Variants of a minibinder against a Hungatella TetR family regulator

The target is a TetR family transcriptional regulator from Hungatella: MPTERFNKLPEEKKKAIRDAAMEECIRVPFEKVSINKIIQNAGISRGSFYTYFEDKRDVVRYIFSDTADKLKDFWTTSVVSNGGDLWSASEELLDQAITFAQKGKTFQMLQSFVLYQDFDKLFSEVHGGNHMGEKKGNEILAALYEVTDRANFQKTDMKSFTLLVSMIMACVMESIGWYNRHMESEENIKKIFREKLEILQHGICKQ

The starting minibinder is: SSSNLSLFETILLPLFLLAAAALVQRAKKDPGDKELKRIVKQAKKRLNRFADSFFDKVGDEEGKKAFKKMLDEIF

This is the structural model for those sequences.
Amino acid sequence: MPTERFNKLPEEKKKAIRDAAMEECIRVPFEKVSINKIIQNAGISRGSFYTYFEDKRDVVRYIFSDTADKLKDFWTTSVVSNGGDLWSASEELLDQAITFAQKGKTFQMLQSFVLYQDFDKLFSEVHGGNHMGEKKGNEILAALYEVTDRANFQKTDMKSFTLLVSMIMACVMESIGWYNRHMESEENIKKIFREKLEILQHGICKQ
Amino acid sequence: SSSNLSLFETILLPLFLLAAAALVQRAKKDPGDKELKRIVKQAKKRLNRFADSFFDKVGDEEGKKAFKKMLDEIF
């Protein structure tokens, strides 16, 4: 994970470093990722880089962590904007997820990793070393739980909510799969997704 | 827990499968590219090793079988 010195940087500088790192990870296999190219394109010194990150794997951890934070912020902002309505917010999430799968740099970076990387090793270092995935997943769940209007839910415990949110996300990921494989029109994908949300809603809400 | 993947893993695992599918489609569009065929073959091996390591660690045999079945269908 990045240092506190990195975390205190202005957002524009963090974005410049993040973008330069993602572009380099898209350009070449991870084993050939050049810190010199990252610092050159980000406009920082090599010394500054090592005050921010331990190594280039630490940069990848940061990129996935930042993506999780953006998912949290988007989804929770959508819930709040819809007056606590998780269902309308999750339809908005599907729209954003389709855009991510089309044009997202993080997804492009992931595609490059699968092409040329020893990916079980990279995933183990990124996900397992600091329990980063578990921590970020729990942060998203807690934030959604806080802002979701649960007044009409039959069960309001965190375990039931976790299952619901996981099922919604699984439906989002399935829909992205159909979209990317051209198996359905975007209009029909959204219609089917809404129908699945209605089933979940009926299952968890009071009758 | 072993029976309930974290939300992060619910996102990331399907993304790996989507990336693999994109790789296979690229190789199908250029059947004369021997280097790309080699990369595809190695990617399948790496994803199978990943599945063994990850799902054994979380204790989810059903998840492992499902993931490997998807790999066979993709590759």

All structures, and the direction of every change in binding, come from computation and have not been checked by experiment.

Round 1 takes the starting design as the template, meaning the best design so far, and puts tyrosine in place of Phe8, a first-helix residue lying against the target's Ala68, His127, Met132 and Gly133. The replacement is predicted to be tolerated, without gain, so the template stands. Tyrosine keeps these neighbours except Met132, which suggests that the site accepts either ring.

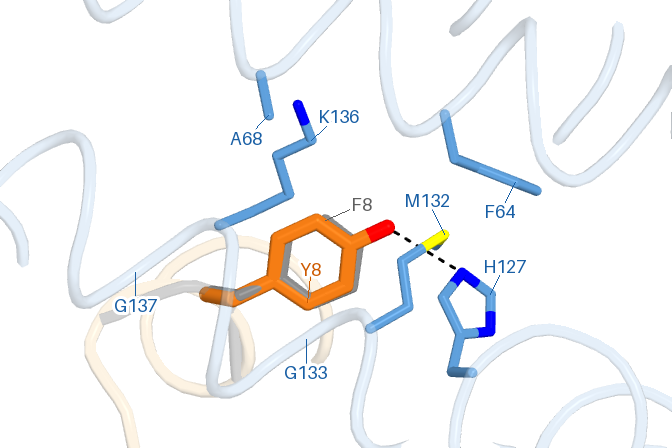
Tyrosine (orange) in place of Phe8 (gray), with target residues including Ala68, His127 and Met132 in blue. In every panel, a dashed line is a polar contact in that particular model; the text goes by what most predictions agree on, which may be fewer bonds.

Round 2 tries arginine in place of the same Phe8. This variant is predicted to bind far more weakly, and no reliable pose emerges. A flexible, charged chain is probably a poor substitute for a ring beside the target's Ala68 and Met132.

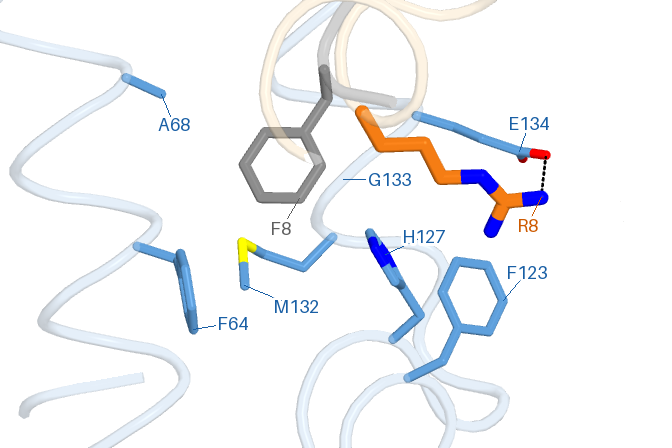
Arginine in place of Phe8, with the target's Ala68, His127 and Met132.

Round 3 puts serine in place of Leu18, which reaches from the first helix to the target's Phe107 and Ile176. The change is predicted to impair binding. Serine touches Phe107 and the target's Asn180 but loses Ile176, and is likely too small and polar to cover this greasy patch.

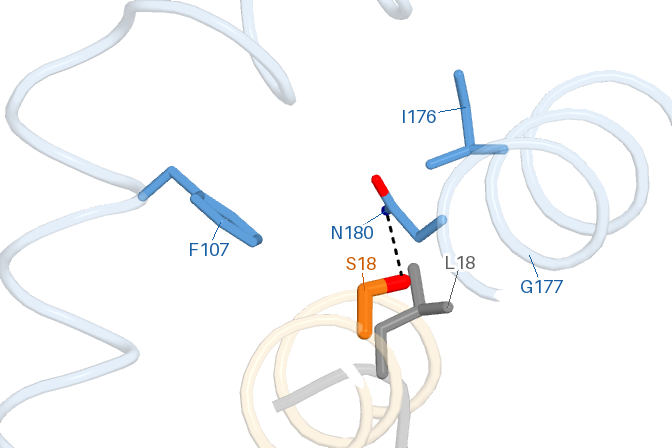
Serine in place of Leu18, with the target's Phe107, Ile176 and Asn180.

In round 4, lysine stands in place of Leu7, which nestles among the target's Ile140, Leu141, Val165 and Met169 near the start of the binder's first helix. It is predicted to be severely damaging. The binder cannot be placed with confidence, plausibly because burying a charge in this hydrophobic cluster is costly.

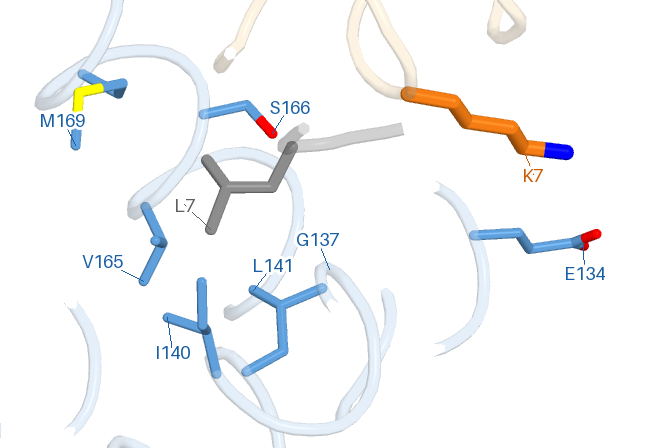
Lysine in place of Leu7, laid onto the earlier design's pose, with the target's Ile140, Leu141 and Val165.

Round 5 combines methionine in place of Leu15, tryptophan in place of Phe16 and isoleucine in place of Ala20, all in the first helix. On the target, Leu15 meets Phe100, Leu110 and Met173, Phe16 meets Leu110, Phe119 and Phe123, and Ala20 grazes Val114. Together they are predicted to impair binding greatly, leaving no dependable pose. The added bulk may crowd the interface, but no single replacement can be blamed.

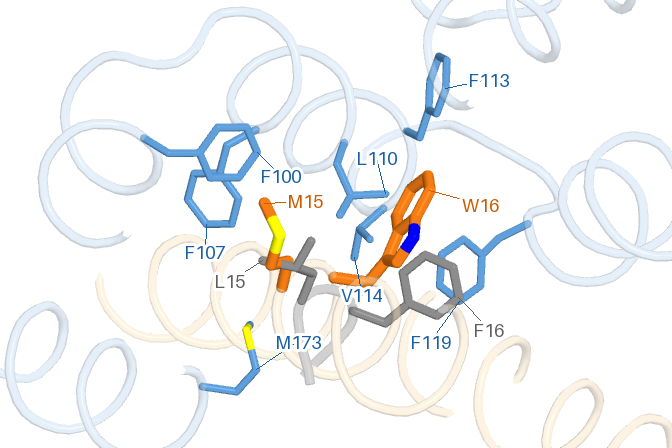
Tryptophan in place of Phe16 and methionine in place of Leu15, laid onto the earlier design's pose, with the target's Phe100, Leu110 and Phe119.

Round 6 moves to the second helix, with leucine in place of Ile39, which rests against the target's Leu115. The variant is predicted to bind more tightly and becomes the template. Leucine keeps Leu115 and adds the target's Tyr116, while the binder's Leu36 and Ala19 pick up the target's Leu115 and Phe107, respectively. Moving the branch farther from the backbone seems to improve the fit.

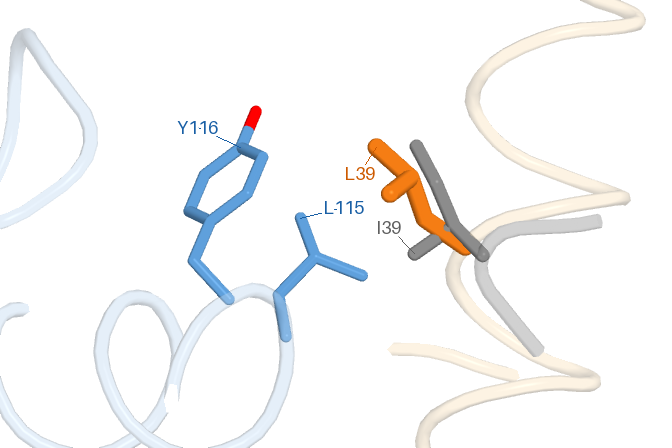
Leucine in place of Ile39, with the target's Leu115 and Tyr116.

Round 7 puts isoleucine in place of Ala22, a first-helix neighbour of the target's Gln111. Predicted binding is about the same, and alanine stays. Isoleucine also reaches the target's Phe107 and Asn180, but contacts elsewhere are both gained and lost, perhaps cancelling any benefit.

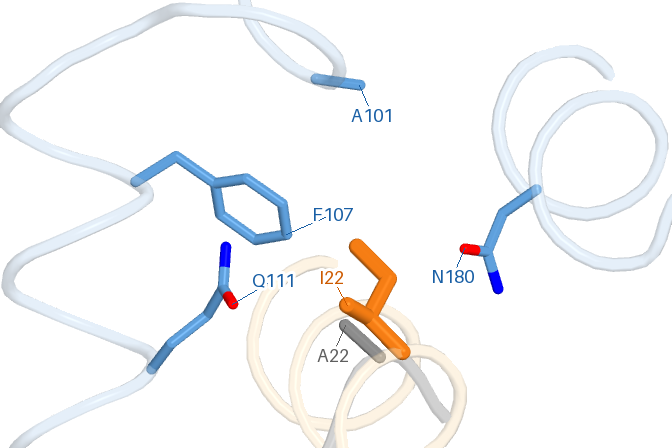
Isoleucine in place of Ala22, with the target's Phe107, Gln111 and Asn180.

Round 8 brings alanine in place of Leu7, glycine in place of Thr10 and glutamine in place of Met70. Leu7 sits against the target's Ile140, Leu141 and Val165, Thr10 brushes its Ser166 and Met173, and Met70, in the third helix, has no lasting target contact. The set is predicted to be damaging. Ala7 touches only the target's Gly137, and the other new residues make no stable contact. Losing the leucine could explain this, though glycine may also loosen the first helix.

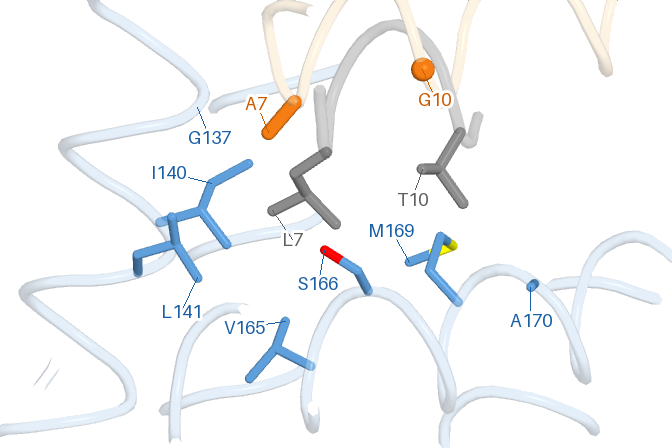
Alanine in place of Leu7 and glycine in place of Thr10, with the target's Gly137, Ile140, Leu141 and Ser166.

Round 9 tries tyrosine in place of Ile11, which leans from the first helix onto the target's Met169. This design is predicted to bind more weakly. Tyrosine adds the target's Met173, but among other shifts the binder's Leu15, Ala19 and Leu39 lose the target's Phe107, Val114 and Leu115, respectively. The larger ring may nudge the binder out of its seat.

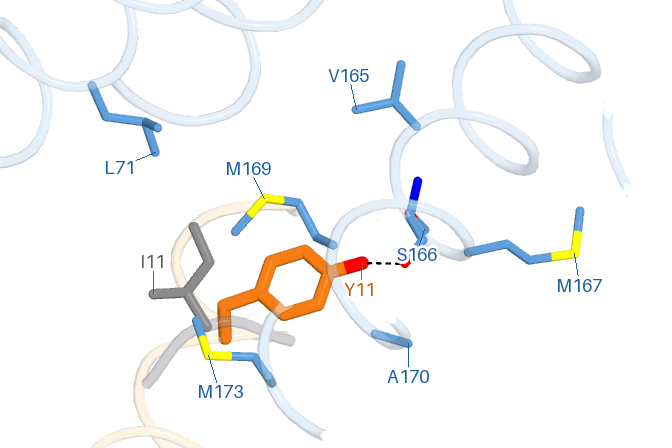
Tyrosine in place of Ile11, with the target's Met169 and Met173.

In round 10, tyrosine goes in place of Asn4, a loop residue with no consistent partner on the target. It is predicted to be tolerated but no better, and is not kept. The ring finds the target's Leu163, a contact that may be too peripheral to matter.

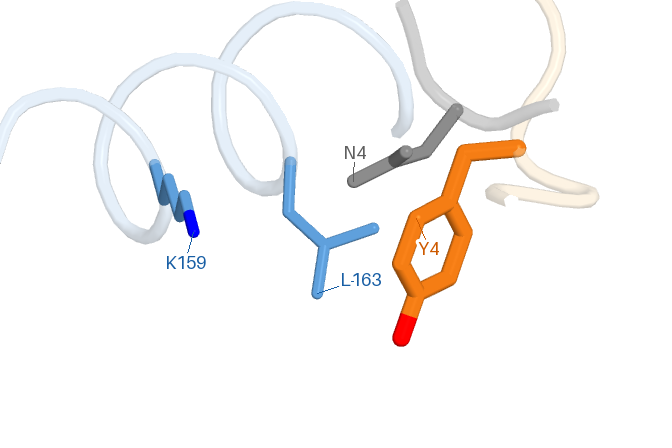
Tyrosine in place of Asn4, with the target's Lys159 and Leu163.

Round 11 puts isoleucine in place of Phe16, which in this template contacts the target's Leu110, Leu122 and Phe123. The replacement is predicted to improve binding and joins Leu39 in the template. Isoleucine lies against the target's Leu110 and Phe119. Meanwhile the target's Val114 gains a backbone hydrogen bond from the binder's Arg46 and a contact with the binder's Leu47. A smaller hydrophobic group here may let the second helix settle more snugly.

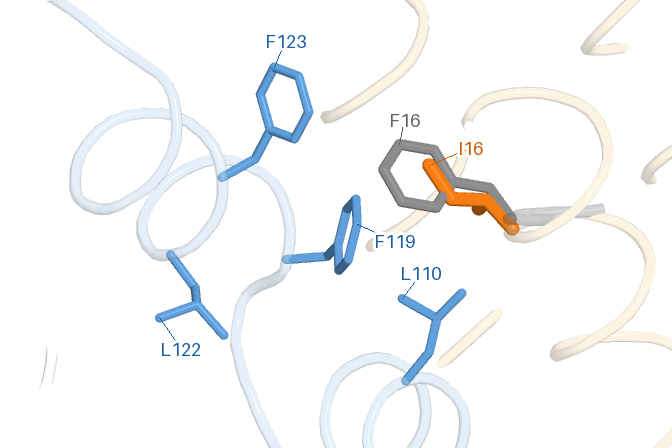
Isoleucine in place of Phe16, with the target's Leu110, Phe119, Leu122 and Phe123.

Round 12 has lysine in place of Phe50, which spans the target's Phe119, Asp120 and Phe123 from the second helix. The variant is predicted to bind far more weakly. Lysine keeps those neighbours and even forms a salt bridge with Asp120, but the ion pair apparently cannot repay the loss of a ring against the target's phenylalanines.

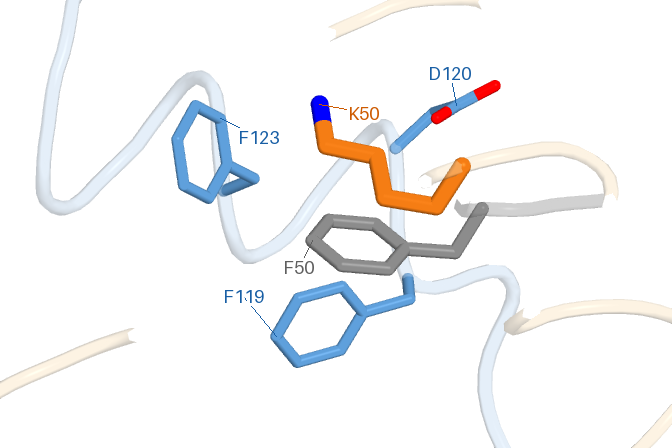
Lysine in place of Phe50, with the target's Phe119, Asp120 and Phe123.

Round 13 puts tyrosine in place of Arg46. This second-helix arginine hydrogen bonds to the target backbone at Val114, Leu115 and Gln117, and lies along the loop at Gln117 and Asp118. The change is predicted to impair binding severely. There is no trustworthy pose to inspect, but a rigid ring with one hydroxyl probably cannot reproduce arginine's fan of hydrogen bonds.

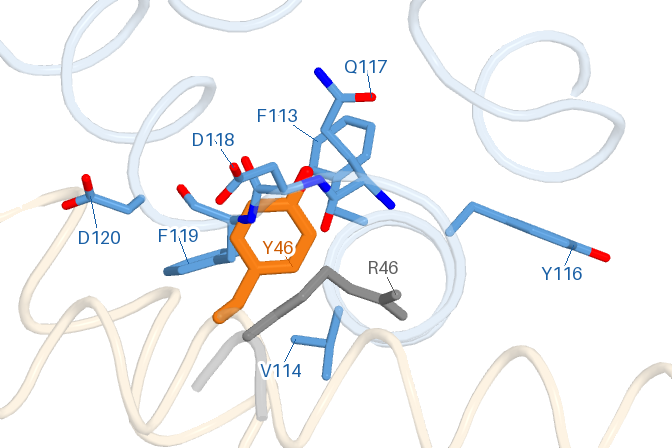
Tyrosine in place of Arg46, laid onto the earlier design's pose, with the target's Val114, Gln117 and Asp118.

Round 14 tries alanine in place of Leu23, which covers the target's Gln111, Val114 and Leu115 from late in the first helix. This is predicted to be damaging. Alanine only skims Leu115, and Val114 loses both its contact with the binder's Ala43 and its hydrogen bond from Arg46. A methyl group likely leaves this patch underfilled.

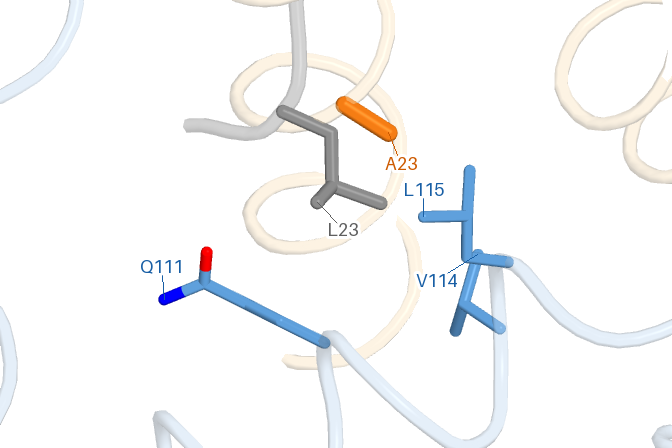
Alanine in place of Leu23, with the target's Gln111, Val114 and Leu115.

Round 15 combines tyrosine in place of Phe8, aspartate in place of Ala21 and valine in place of Leu23, all in the first helix. Phe8 now touches the target's His127, Met132 and Gly133, Ala21 has no regular partner, and Leu23 covers the patch just described. The combination is predicted to be advantageous and becomes the template. Tyr8 adds the target's Ala68 and a hydrogen bond to His127, Asp21 forms a salt bridge with the target's Arg181, and Val23 retains Gln111 and Leu115. The new polar pairings may help, but the credit cannot be divided, and tyrosine alone made no clear difference on the starting template.

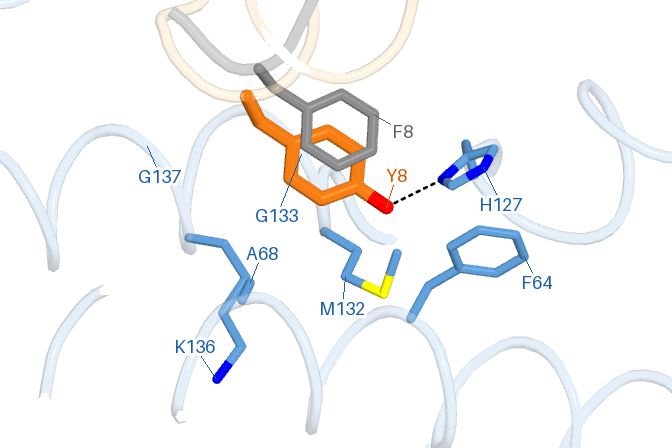
Tyrosine in place of Phe8, with the target's Ala68, His127, Met132 and Gly133.

Round 16 puts serine in place of Val23, beside the target's Gln111 and Leu115. The replacement is predicted to impair binding, so valine stays. Serine hardly reaches either residue, suggesting, as alanine did, that this position needs some hydrophobic bulk.

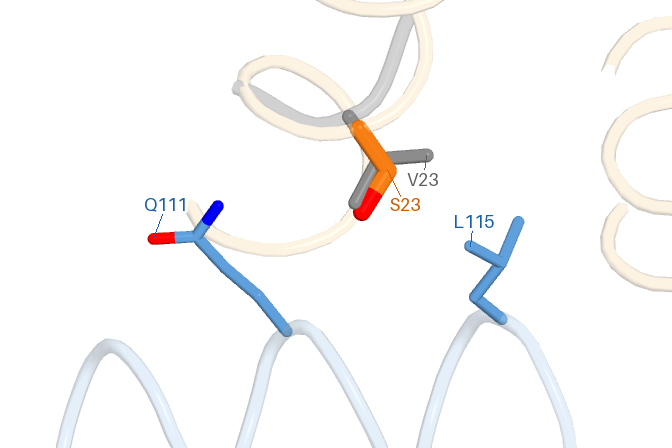
Serine in place of Val23, with the target's Gln111 and Leu115.

The best design is the round 15 template, which carries Tyr8, Ile16, Asp21, Val23 and Leu39 and is predicted to bind far more tightly than the start. Its sequence is: SSSNLSLYETILLPLILLAADAVVQRAKKDPGDKELKRLVKQAKKRLNRFADSFFDKVGDEEGKKAFKKMLDEIF

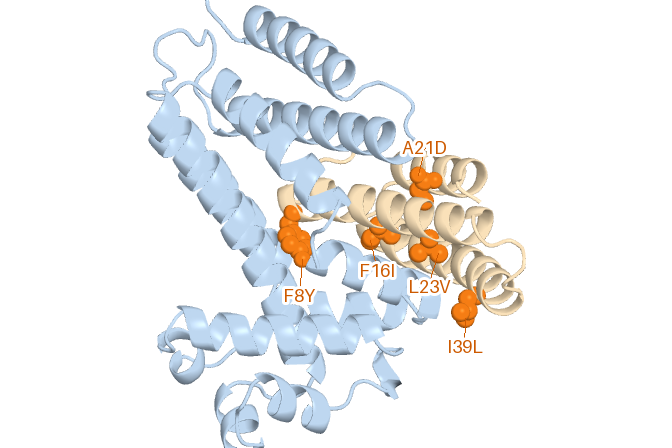
The whole final complex, with the target pale blue, the binder pale orange and the side chains that differ from the start as orange spheres.

For this target, the predictions favor a mostly hydrophobic face on the binder's first two helices, with side chains sized to fit. The first helix does best with leucine at 7 for the target's Ile140, Leu141 and Val165, an aromatic ring at 8 beside His127, and leucine at 18 for Phe107 and Ile176. Between them, Leu15 is retained, and isoleucine is preferred to tyrosine at 11 and to phenylalanine at 16. Position 23 calls for valine or leucine, and aspartate at 21 can pair with the target's Arg181, though its separate worth is untested.

On the second helix, the predictions favor leucine at 39 for the target's Leu115 and Tyr116, arginine at 46 for the backbone around Gln117, and phenylalanine at 50 for Phe119 and Phe123. They argue against positive charges at binder positions 7, 8 and 50, very small side chains at 18 and 23, and tyrosine at 46. An added contact, even a salt bridge, is no assurance of better predicted binding when it costs a good hydrophobic fit.